Changes to a minibinder against a DUF1508 domain-containing protein

The target was a DUF1508 domain-containing protein from Flavobacteriaceae.

Target sequence: MKAKFQIYKSTKRDNYFFRLIDINAEILLMSEGYTTISACKNGVEAVRKNSKNRLKFDCKTATNGKYYFNLKAANGQIIGTSETYHSEIARDKRIDLVQRFAESADLEDLSN

Starting binder: RIEVSEALAARLSKRLLSPEFYDSDEYDRYERLAEERYGVKPGKGFGNIDAYNARVELMAEDQ

Predicted structure:
């Protein structure tokens, strides 16, 4: 597998979140917190579905001047946020990885 | 704000997203400090890039 989703539970904060990682365990997308495991899993499925459409990737500049992107669902909600990158080229390479590998990525549910 | 190398940022990001660290008192300290120094609000999870970056930068200062 070229990419993997991982779901985690925070017992202290009583929420769930996921990340999408590549084969080197580098982070491609980070999620917001979800109140239920089923909402978190729906977020993963939304990433799979929407990753195929480049128009769902919203490219932005963070306040530190570095480049990042959000992935949006059909209703416009942000379903994943990237790390920041020094260049638009580096960011765009990460978008390509998400588009190539997110739909088929395995899900590892680490939330118990 | 300090400049954080890509290698250090990647290392800190893996730690920051680990559930053991996310539930720790040390994480809470960085979250509080990020709000105090940068005015960023803690969120649910990792969807606010500016809050995330503030925590990475503060952790990097302690390296």
């Amino acid at each position: 597998m070229k990419a993997k989703f991982q779901i985690y539970k925070s017992t202290k904060r009583d929420n769930y979140f996921f990340r999408l990682i590549d084969i080197n365990a580098e982070i491609l997308l980070m999620s917001e917190g979800y109140t239920t495991i089923s909402a978190c899993k729906n977020g993963v499925e939304a990433v799979r579905k929407n990753s195929k459409n480049r128009l769902k990737f919203d490219c932005k500049t963070a306040t530190n001047g570095k480049y990042y992107f959000n992935l949006k669902a059909a209703n416009g909600q942000i379903i994943g946020t990237s790390e920041t990158y020094h260049s638009e080229i580096a960011r765009d390479k990460r978008i390509d990885l998400v588009q190539r590998f997110a739909e088929s990525a395995d899900l590892e549910d680490l939330s118990n | 704000r300090i400049e954080v190398s890509e290698a250090l940022a990647a290392r800190l990001s893996k730690r920051l997203l680990s559930p053991e660290f996310y539930d720790s008192d040390e994480y809470d300290r960085y979250e509080r400090l990020a709000e105090e120094r940068y005015g960023v609000k803690p969120g649910k999870g990792f969807g606010n890039i500016d809050a995330y970056n503030a925590r990475v930068e503060l952790m990097a200062e302690d390296q």

Nothing was tested at the bench, so every structure and effect on binding described here is a model's prediction.

1. The first round combined D28N, N53Y and E57R, and was predicted to impair binding severely. In the binder's third helix, Asp28 had formed salt bridges with target Lys12 and Arg13, which a neutral amide cannot do. Binder Asn53 and Glu57, in the fourth helix, had only grazed the target near Asn64. The variant could not be placed reliably, so its contacts were unknown, and the starting design was retained.

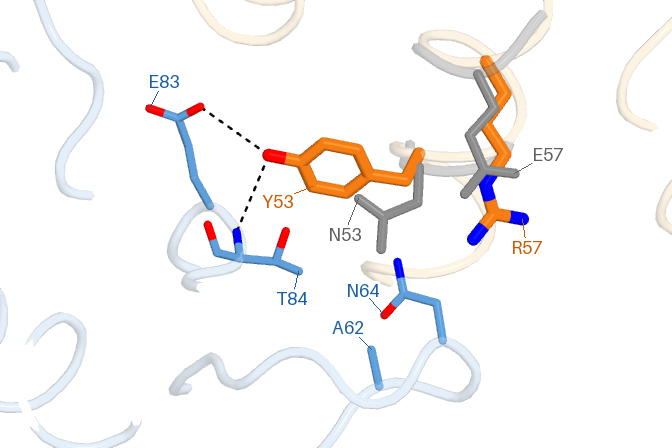
N53Y and E57R near target Ala62, Asn64, Glu83 and Thr84, with old side chains in gray, new ones in orange and target residues in blue. Here and below, any dashes link polar atoms that lie close in one sampled model; a bond that most other predictions lack is treated as absent in the text.

2. D50E with N53D was expected to hurt. Binder Asp50, in the fourth helix, had rested against target Thr63 and hydrogen-bonded to its side chain and backbone. Glutamate lengthened that reach, while N53D added another negative charge nearby. With no trustworthy model of the complex, neither change could be singled out, and both were dropped.

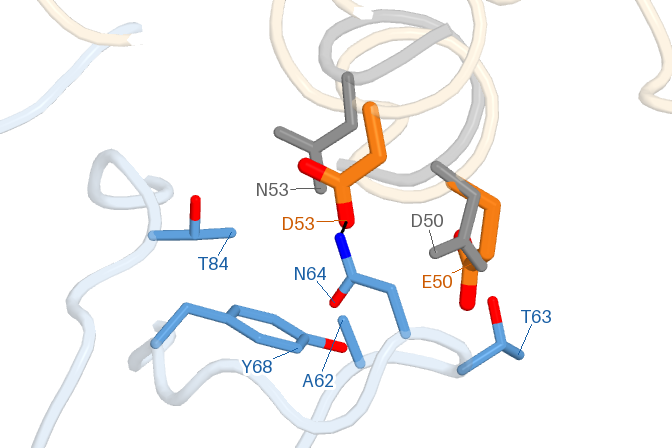
N53D and D50E beside target Ala62, Thr63, Asn64 and Thr84.

3. Together, K14E, L17M and V56I were predicted to improve binding. In the binder's first helix, Leu17 had lain against target Arg19, Ile27 and Met30. Methionine kept these and also reached Phe17, perhaps because its longer, flexible chain fitted the patch better. Binder Glu14 gave up the lysine's contact with target Ala25 and salt bridge to Glu26, and position 56 made no lasting contact before or after. This became the best design so far.

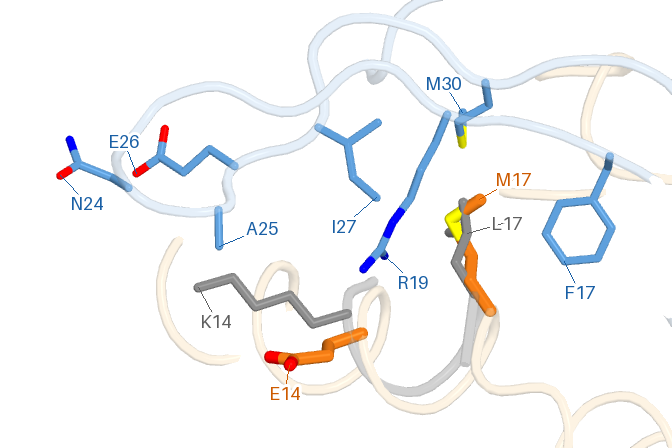
L17M and K14E with target Phe17, Arg19, Ala25, Glu26, Ile27 and Met30.

4. For I2P and E6D, near the binder's N-terminus, the predicted effect was negative. Neither position held a persistent target contact before or after, so the changed side chains offered little explanation. Elsewhere, binder Arg1 lost its contact with target Asn64, and binder Lys44 no longer nestled against target Gly33. The pair was set aside.

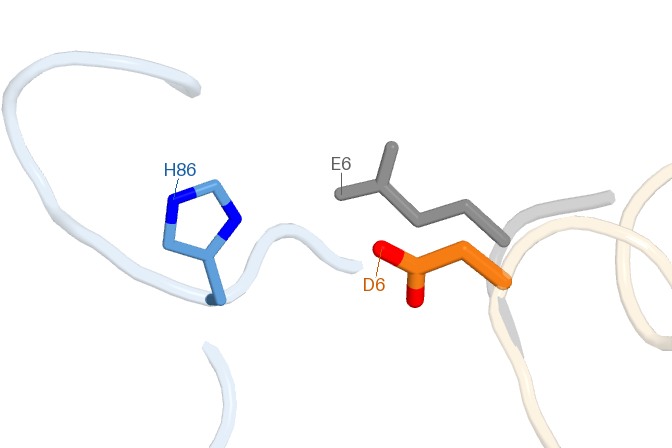
E6D near target His86.

5. F46Y and I49D were predicted to be highly damaging, and were rejected. Binder Phe46, in the loop before the fourth helix, had covered target Phe17 and Met30, while binder Ile49 sat among target Ala62, Tyr68, Thr81, Glu83 and Thr84. The new binding arrangement was uncertain, but burying a carboxylate beside Glu83 would plausibly be costly. The tyrosine hydroxyl may have contributed too.

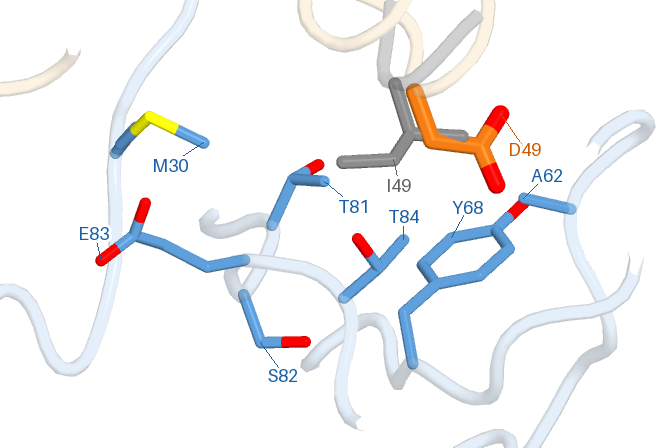
I49D, with the variant laid onto the earlier design's pose, among target Ala62, Tyr68, Thr81, Glu83 and Thr84.

6. E6D, this time paired with N53E, was predicted to boost binding. Where binder Asn53 had only brushed the surface, glutamate hydrogen-bonded to target Asn64 and Thr84 and leaned on Thr84, suggesting that its extra length suited this polar patch. Binder Asp6 gained a hydrogen bond to target His86. Binder Ser13 also bonded to target Glu83, and binder Glu14 found a salt bridge with target Arg19. Both changes were carried forward.

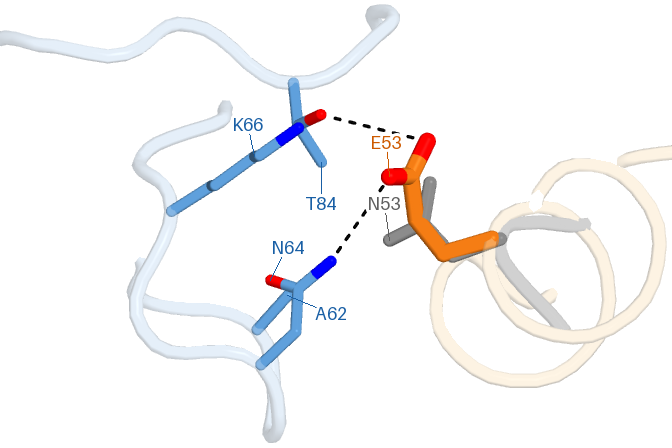
N53E with target Ala62, Asn64, Lys66 and Thr84.

7. The combination of M17L, G47R and Y52R was predicted to diminish binding. Binder Leu17 kept target Ile27 and Met30 but lost Phe17 and Arg19. In the binder's loop, Arg47 exchanged glycine's backbone hydrogen bond to target Thr81 for a salt bridge with Glu32 and contact with Ile78. Binder Arg52 bonded to the backbone of target Ser82, abandoning the tyrosine's contact with Met30 and hydrogen bond to Glu83. The new polar contacts apparently did not repay the lost packing, and the round 6 design stayed.

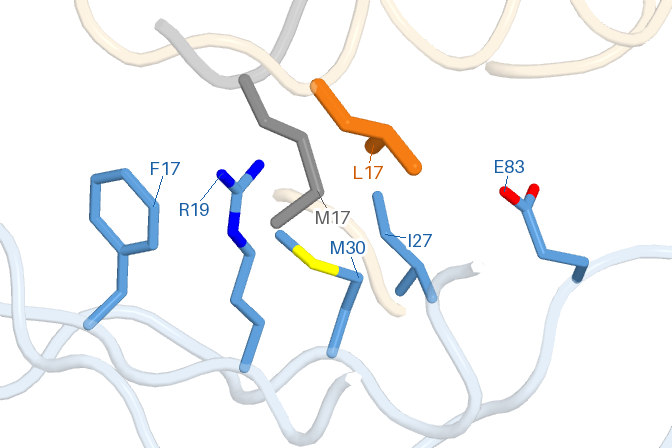
M17L against target Phe17, Arg19, Ile27 and Met30.

8. I49P with Y52R was expected to hurt badly. Binder Pro49 still touched target Tyr68 and Thr81 but no longer Glu83 or Thr84, and binder Arg52 again traded target Met30 and Glu83 for the Ser82 backbone. The fourth helix thus lost contacts at neighboring positions, and proline may also have altered its start. Neither change was kept.

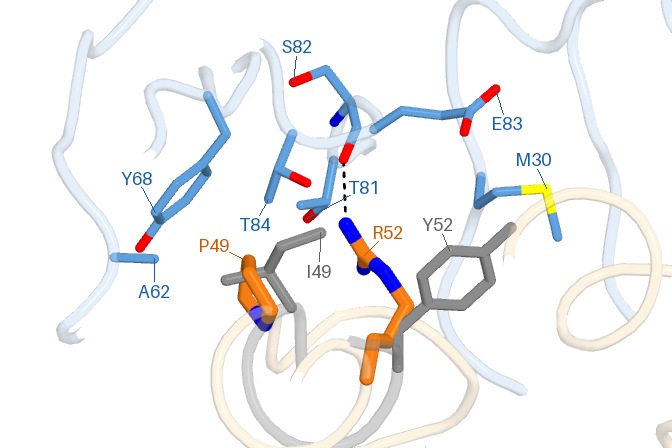
I49P and Y52R near target Met30, Tyr68, Thr81, Ser82, Glu83 and Thr84.

9. The predicted effect of D6E and D23T was strongly negative. In the binder's second helix, Asp23 had hydrogen-bonded to target Ser10 and the backbone of Thr11 and Lys12. A carboxylate suits such a cluster of donors, and neutral, branched threonine would probably replace it poorly. Binder Asp6 had bonded to target His86. No dependable arrangement emerged to test either loss, and the variant was discarded.

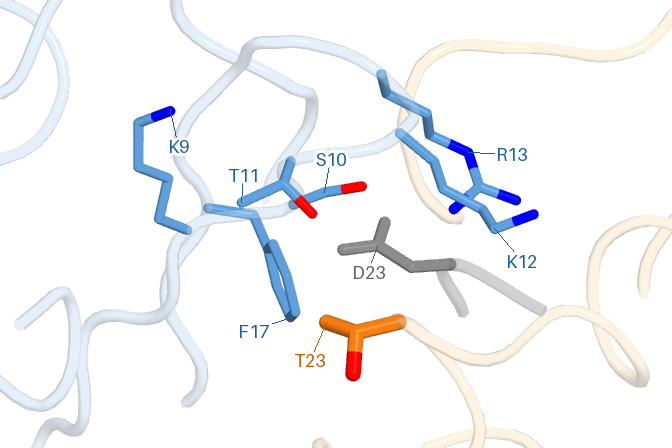
D23T beside target Ser10, Thr11, Lys12 and Arg13.

10. G43S and R55M were predicted to be highly advantageous. Binder Gly43 had made no stable contact, whereas serine hydrogen-bonded to target Glu32. Further along the same binder loop, the backbones of Lys44 and Gly45 gained bonds to target Asn15 and Glu32, respectively, although Gly47 lost its bond to target Thr81. Serine may have settled the loop against the target. Binder position 55 made no lasting contact either way, but an indirect contribution remained possible. This was the new best design so far.

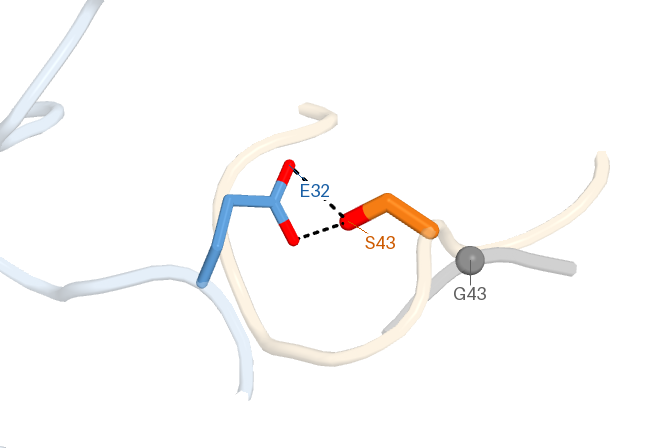
G43S next to target Glu32.

11. I49L plus E53I was predicted to impair binding sharply. Binder Leu49 retained target Tyr68, Thr81 and Thr84 but lost Glu83. Binder Ile53 lay against target Asn64 and Thr84 without the glutamate's hydrogen bonds, or the salt bridge it by then made with Lys66. Nonpolar contact seemed a poor substitute here. The binder loop's backbone bonds to target Asn15 and Glu32 also disappeared, and the changes were dropped.

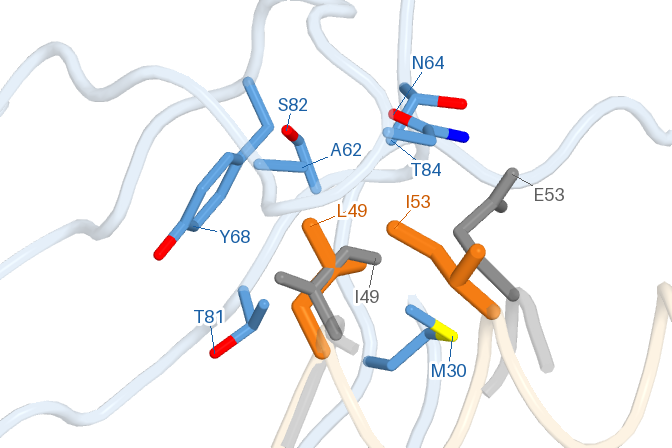
I49L and E53I near target Asn64, Tyr68, Thr81 and Thr84.

12. D6E, E14K and D50E together were predicted to diminish binding greatly. Binder Glu50 preserved the hydrogen bonds to target Thr63 and added contact with Ala62, while binder Glu6 settled against target His86. Binder Lys14 paired with target Glu26 where glutamate had paired with Arg19, and nearby binder Met17 lost target Phe17 and Arg19. That loosening may have mattered, though the contacts did not clearly account for so large an effect. The round 10 design stood.

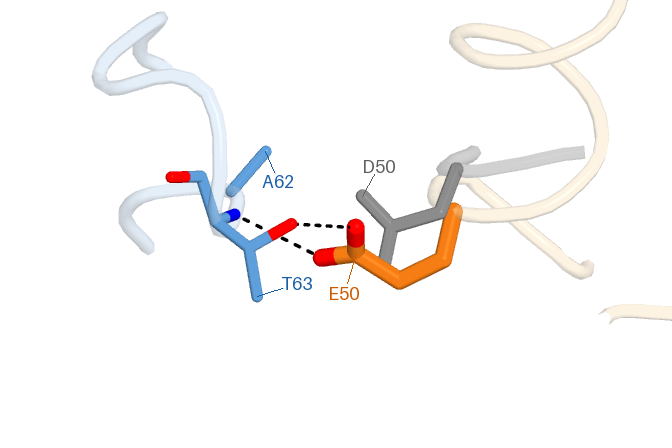
D50E with target Ala62 and Thr63.

13. With K44I and E53N, the predicted effect was heavily negative. Binder Lys44 had made backbone hydrogen bonds with target Asn15 and Gly33. Isoleucine merely skimmed the surface, and the neighboring loop bonds to target Glu32 vanished, as if the branched residue disfavored the loop's bound shape. Binder Asn53 still bonded to target Asn64 and Thr84 but lacked the salt bridge to Lys66. The variant was rejected despite new contacts near the binder's N-terminus.

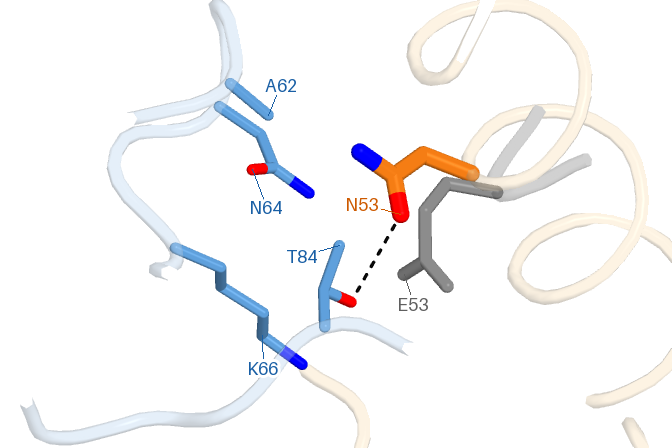
E53N with target Asn64, Lys66 and Thr84.

14. F46I and E53Q were expected to hurt considerably. Binder Ile46 touched target Met30 and Thr81 but lost the aromatic contact with Phe17 and the backbone pairing with Ser31. Binder Gln53, close to glutamate in shape but uncharged, held target Thr84 while losing Asn64 and Lys66. The missing ring and the missing charge were both plausible causes, and neither change was adopted.

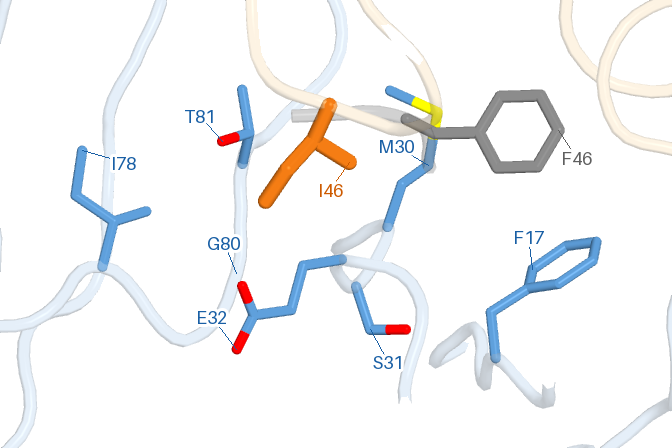
F46I among target Phe17, Met30, Ser31 and Thr81.

15. D25N combined with I49N was predicted to be very damaging. In the binder's third helix, Asn25 gained a hydrogen bond to target Lys12, which aspartate had only grazed in the best design so far. Binder Asn49 kept target Tyr68 and Thr84 and bonded to the Ser82 backbone, but lost Thr81 and Glu83. As with the other replacements at 49, isoleucine's fit appeared hard to reproduce. Binder Met17 also slipped off target Phe17 and Arg19, and the pair was discarded.

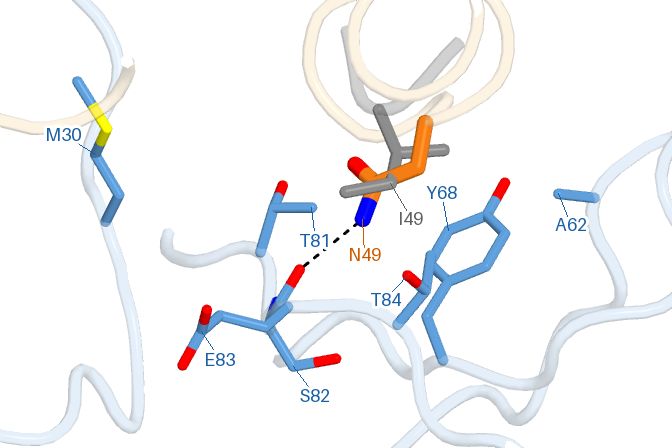
I49N among target Tyr68, Thr81, Ser82, Glu83 and Thr84.

16. S13I and E53R were predicted to impair binding markedly. In the binder's first helix, Ile13 touched target Met30 at the expense of serine's hydrogen bond to Glu83, and binder Tyr52 lost its bond to Glu83 as well. Binder Arg53 lay along target Ala62 and Asn64 and bonded to Thr63, forfeiting the glutamate's hydrogen bonds and salt bridge. A positive charge near target Lys66 was probably unwelcome. The best design so far was unchanged.

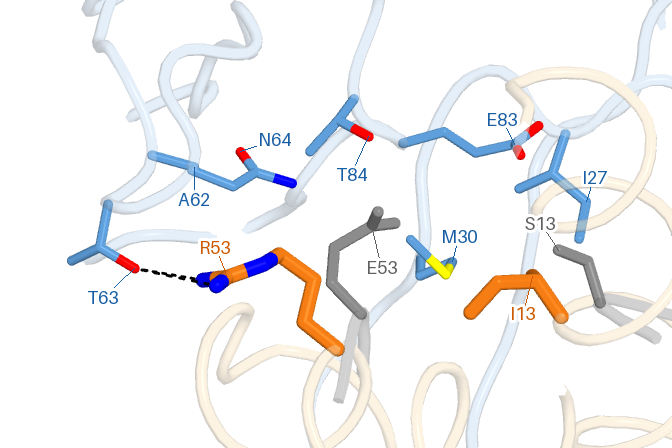
E53R and S13I near target Met30, Ala62, Thr63, Asn64, Glu83 and Thr84.

17. D23Y with D28M had a strongly negative predicted effect. These binder aspartates had gripped the target from Ser10 to Arg13, Asp23 through hydrogen bonds and Asp28 through salt bridges. Larger, uncharged residues presumably left that basic loop without suitable partners, although the complex was modelled too uncertainly to show it. The changes were dropped.

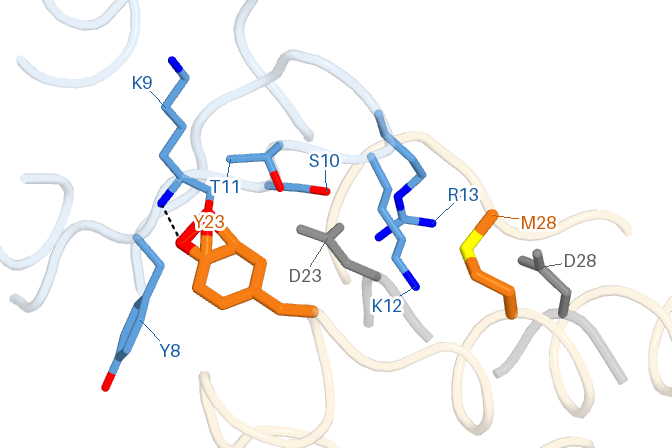
D23Y and D28M beside target Ser10, Thr11, Lys12 and Arg13.

18. M17E and D50S were predicted to diminish binding drastically, and were not kept. Glutamate put a charge where binder Met17 had covered target Phe17, Arg19 and Met30, a largely nonpolar surface despite the arginine. Serine removed the carboxylate with which binder Asp50 had engaged target Thr63. Either could have been costly, but the variant's position on the target was unresolved.

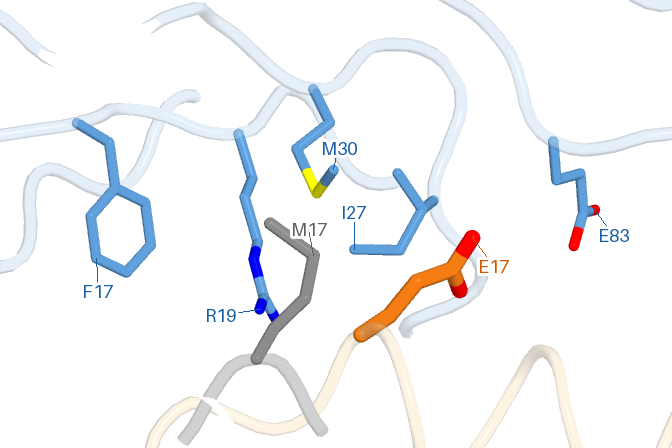
M17E near target Phe17, Arg19, Ile27 and Met30.

The best design overall came from round 10 and carried E6D, G43S, K14E, L17M, N53E, R55M and V56I. It was predicted to bind far better than the starting design, with a confidently modelled interface.

Final binder: RIEVSDALAARLSERLMSPEFYDSDEYDRYERLAEERYGVKPSKGFGNIDAYEAMIELMAEDQ

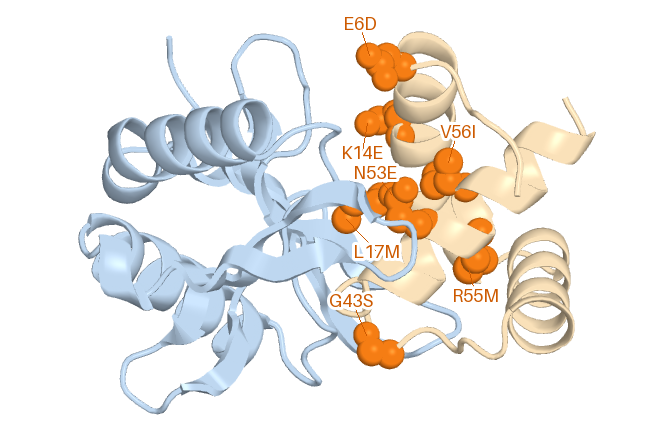
The whole final complex, with the target in pale blue, the binder in pale orange and side chains that differ from the start as orange spheres.

Every round changed several residues, so preferences at single positions remain inferences. The predictions favored nonpolar cover over target Phe17 and Met30, supplied by flexible Met17 and aromatic Phe46 of the binder, with its Tyr22 on Phe17 and its Tyr52 on Met30. Against target Tyr68, Thr81, Glu83 and Thr84, they favored isoleucine at binder position 49; designs with aspartate, proline, leucine or asparagine there all fared far worse.

Around this core, the predictions favored acidic binder residues: Asp23 and Asp28 for the target's Ser10 to Arg13 stretch, Glu14 for Arg19, Asp50 for Thr63, and Glu53 for Asn64, Thr84 and Lys66. They also favored small hydroxyl side chains at binder positions 13 and 43, facing target Glu83 and Glu32, and a binder loop from Lys44 to Phe46 whose backbone could bond along target Ser31 to Gly33. They argued against neutralizing or reversing those negative charges, putting charge on the nonpolar core, or placing isoleucine at 44 or 46 in that loop.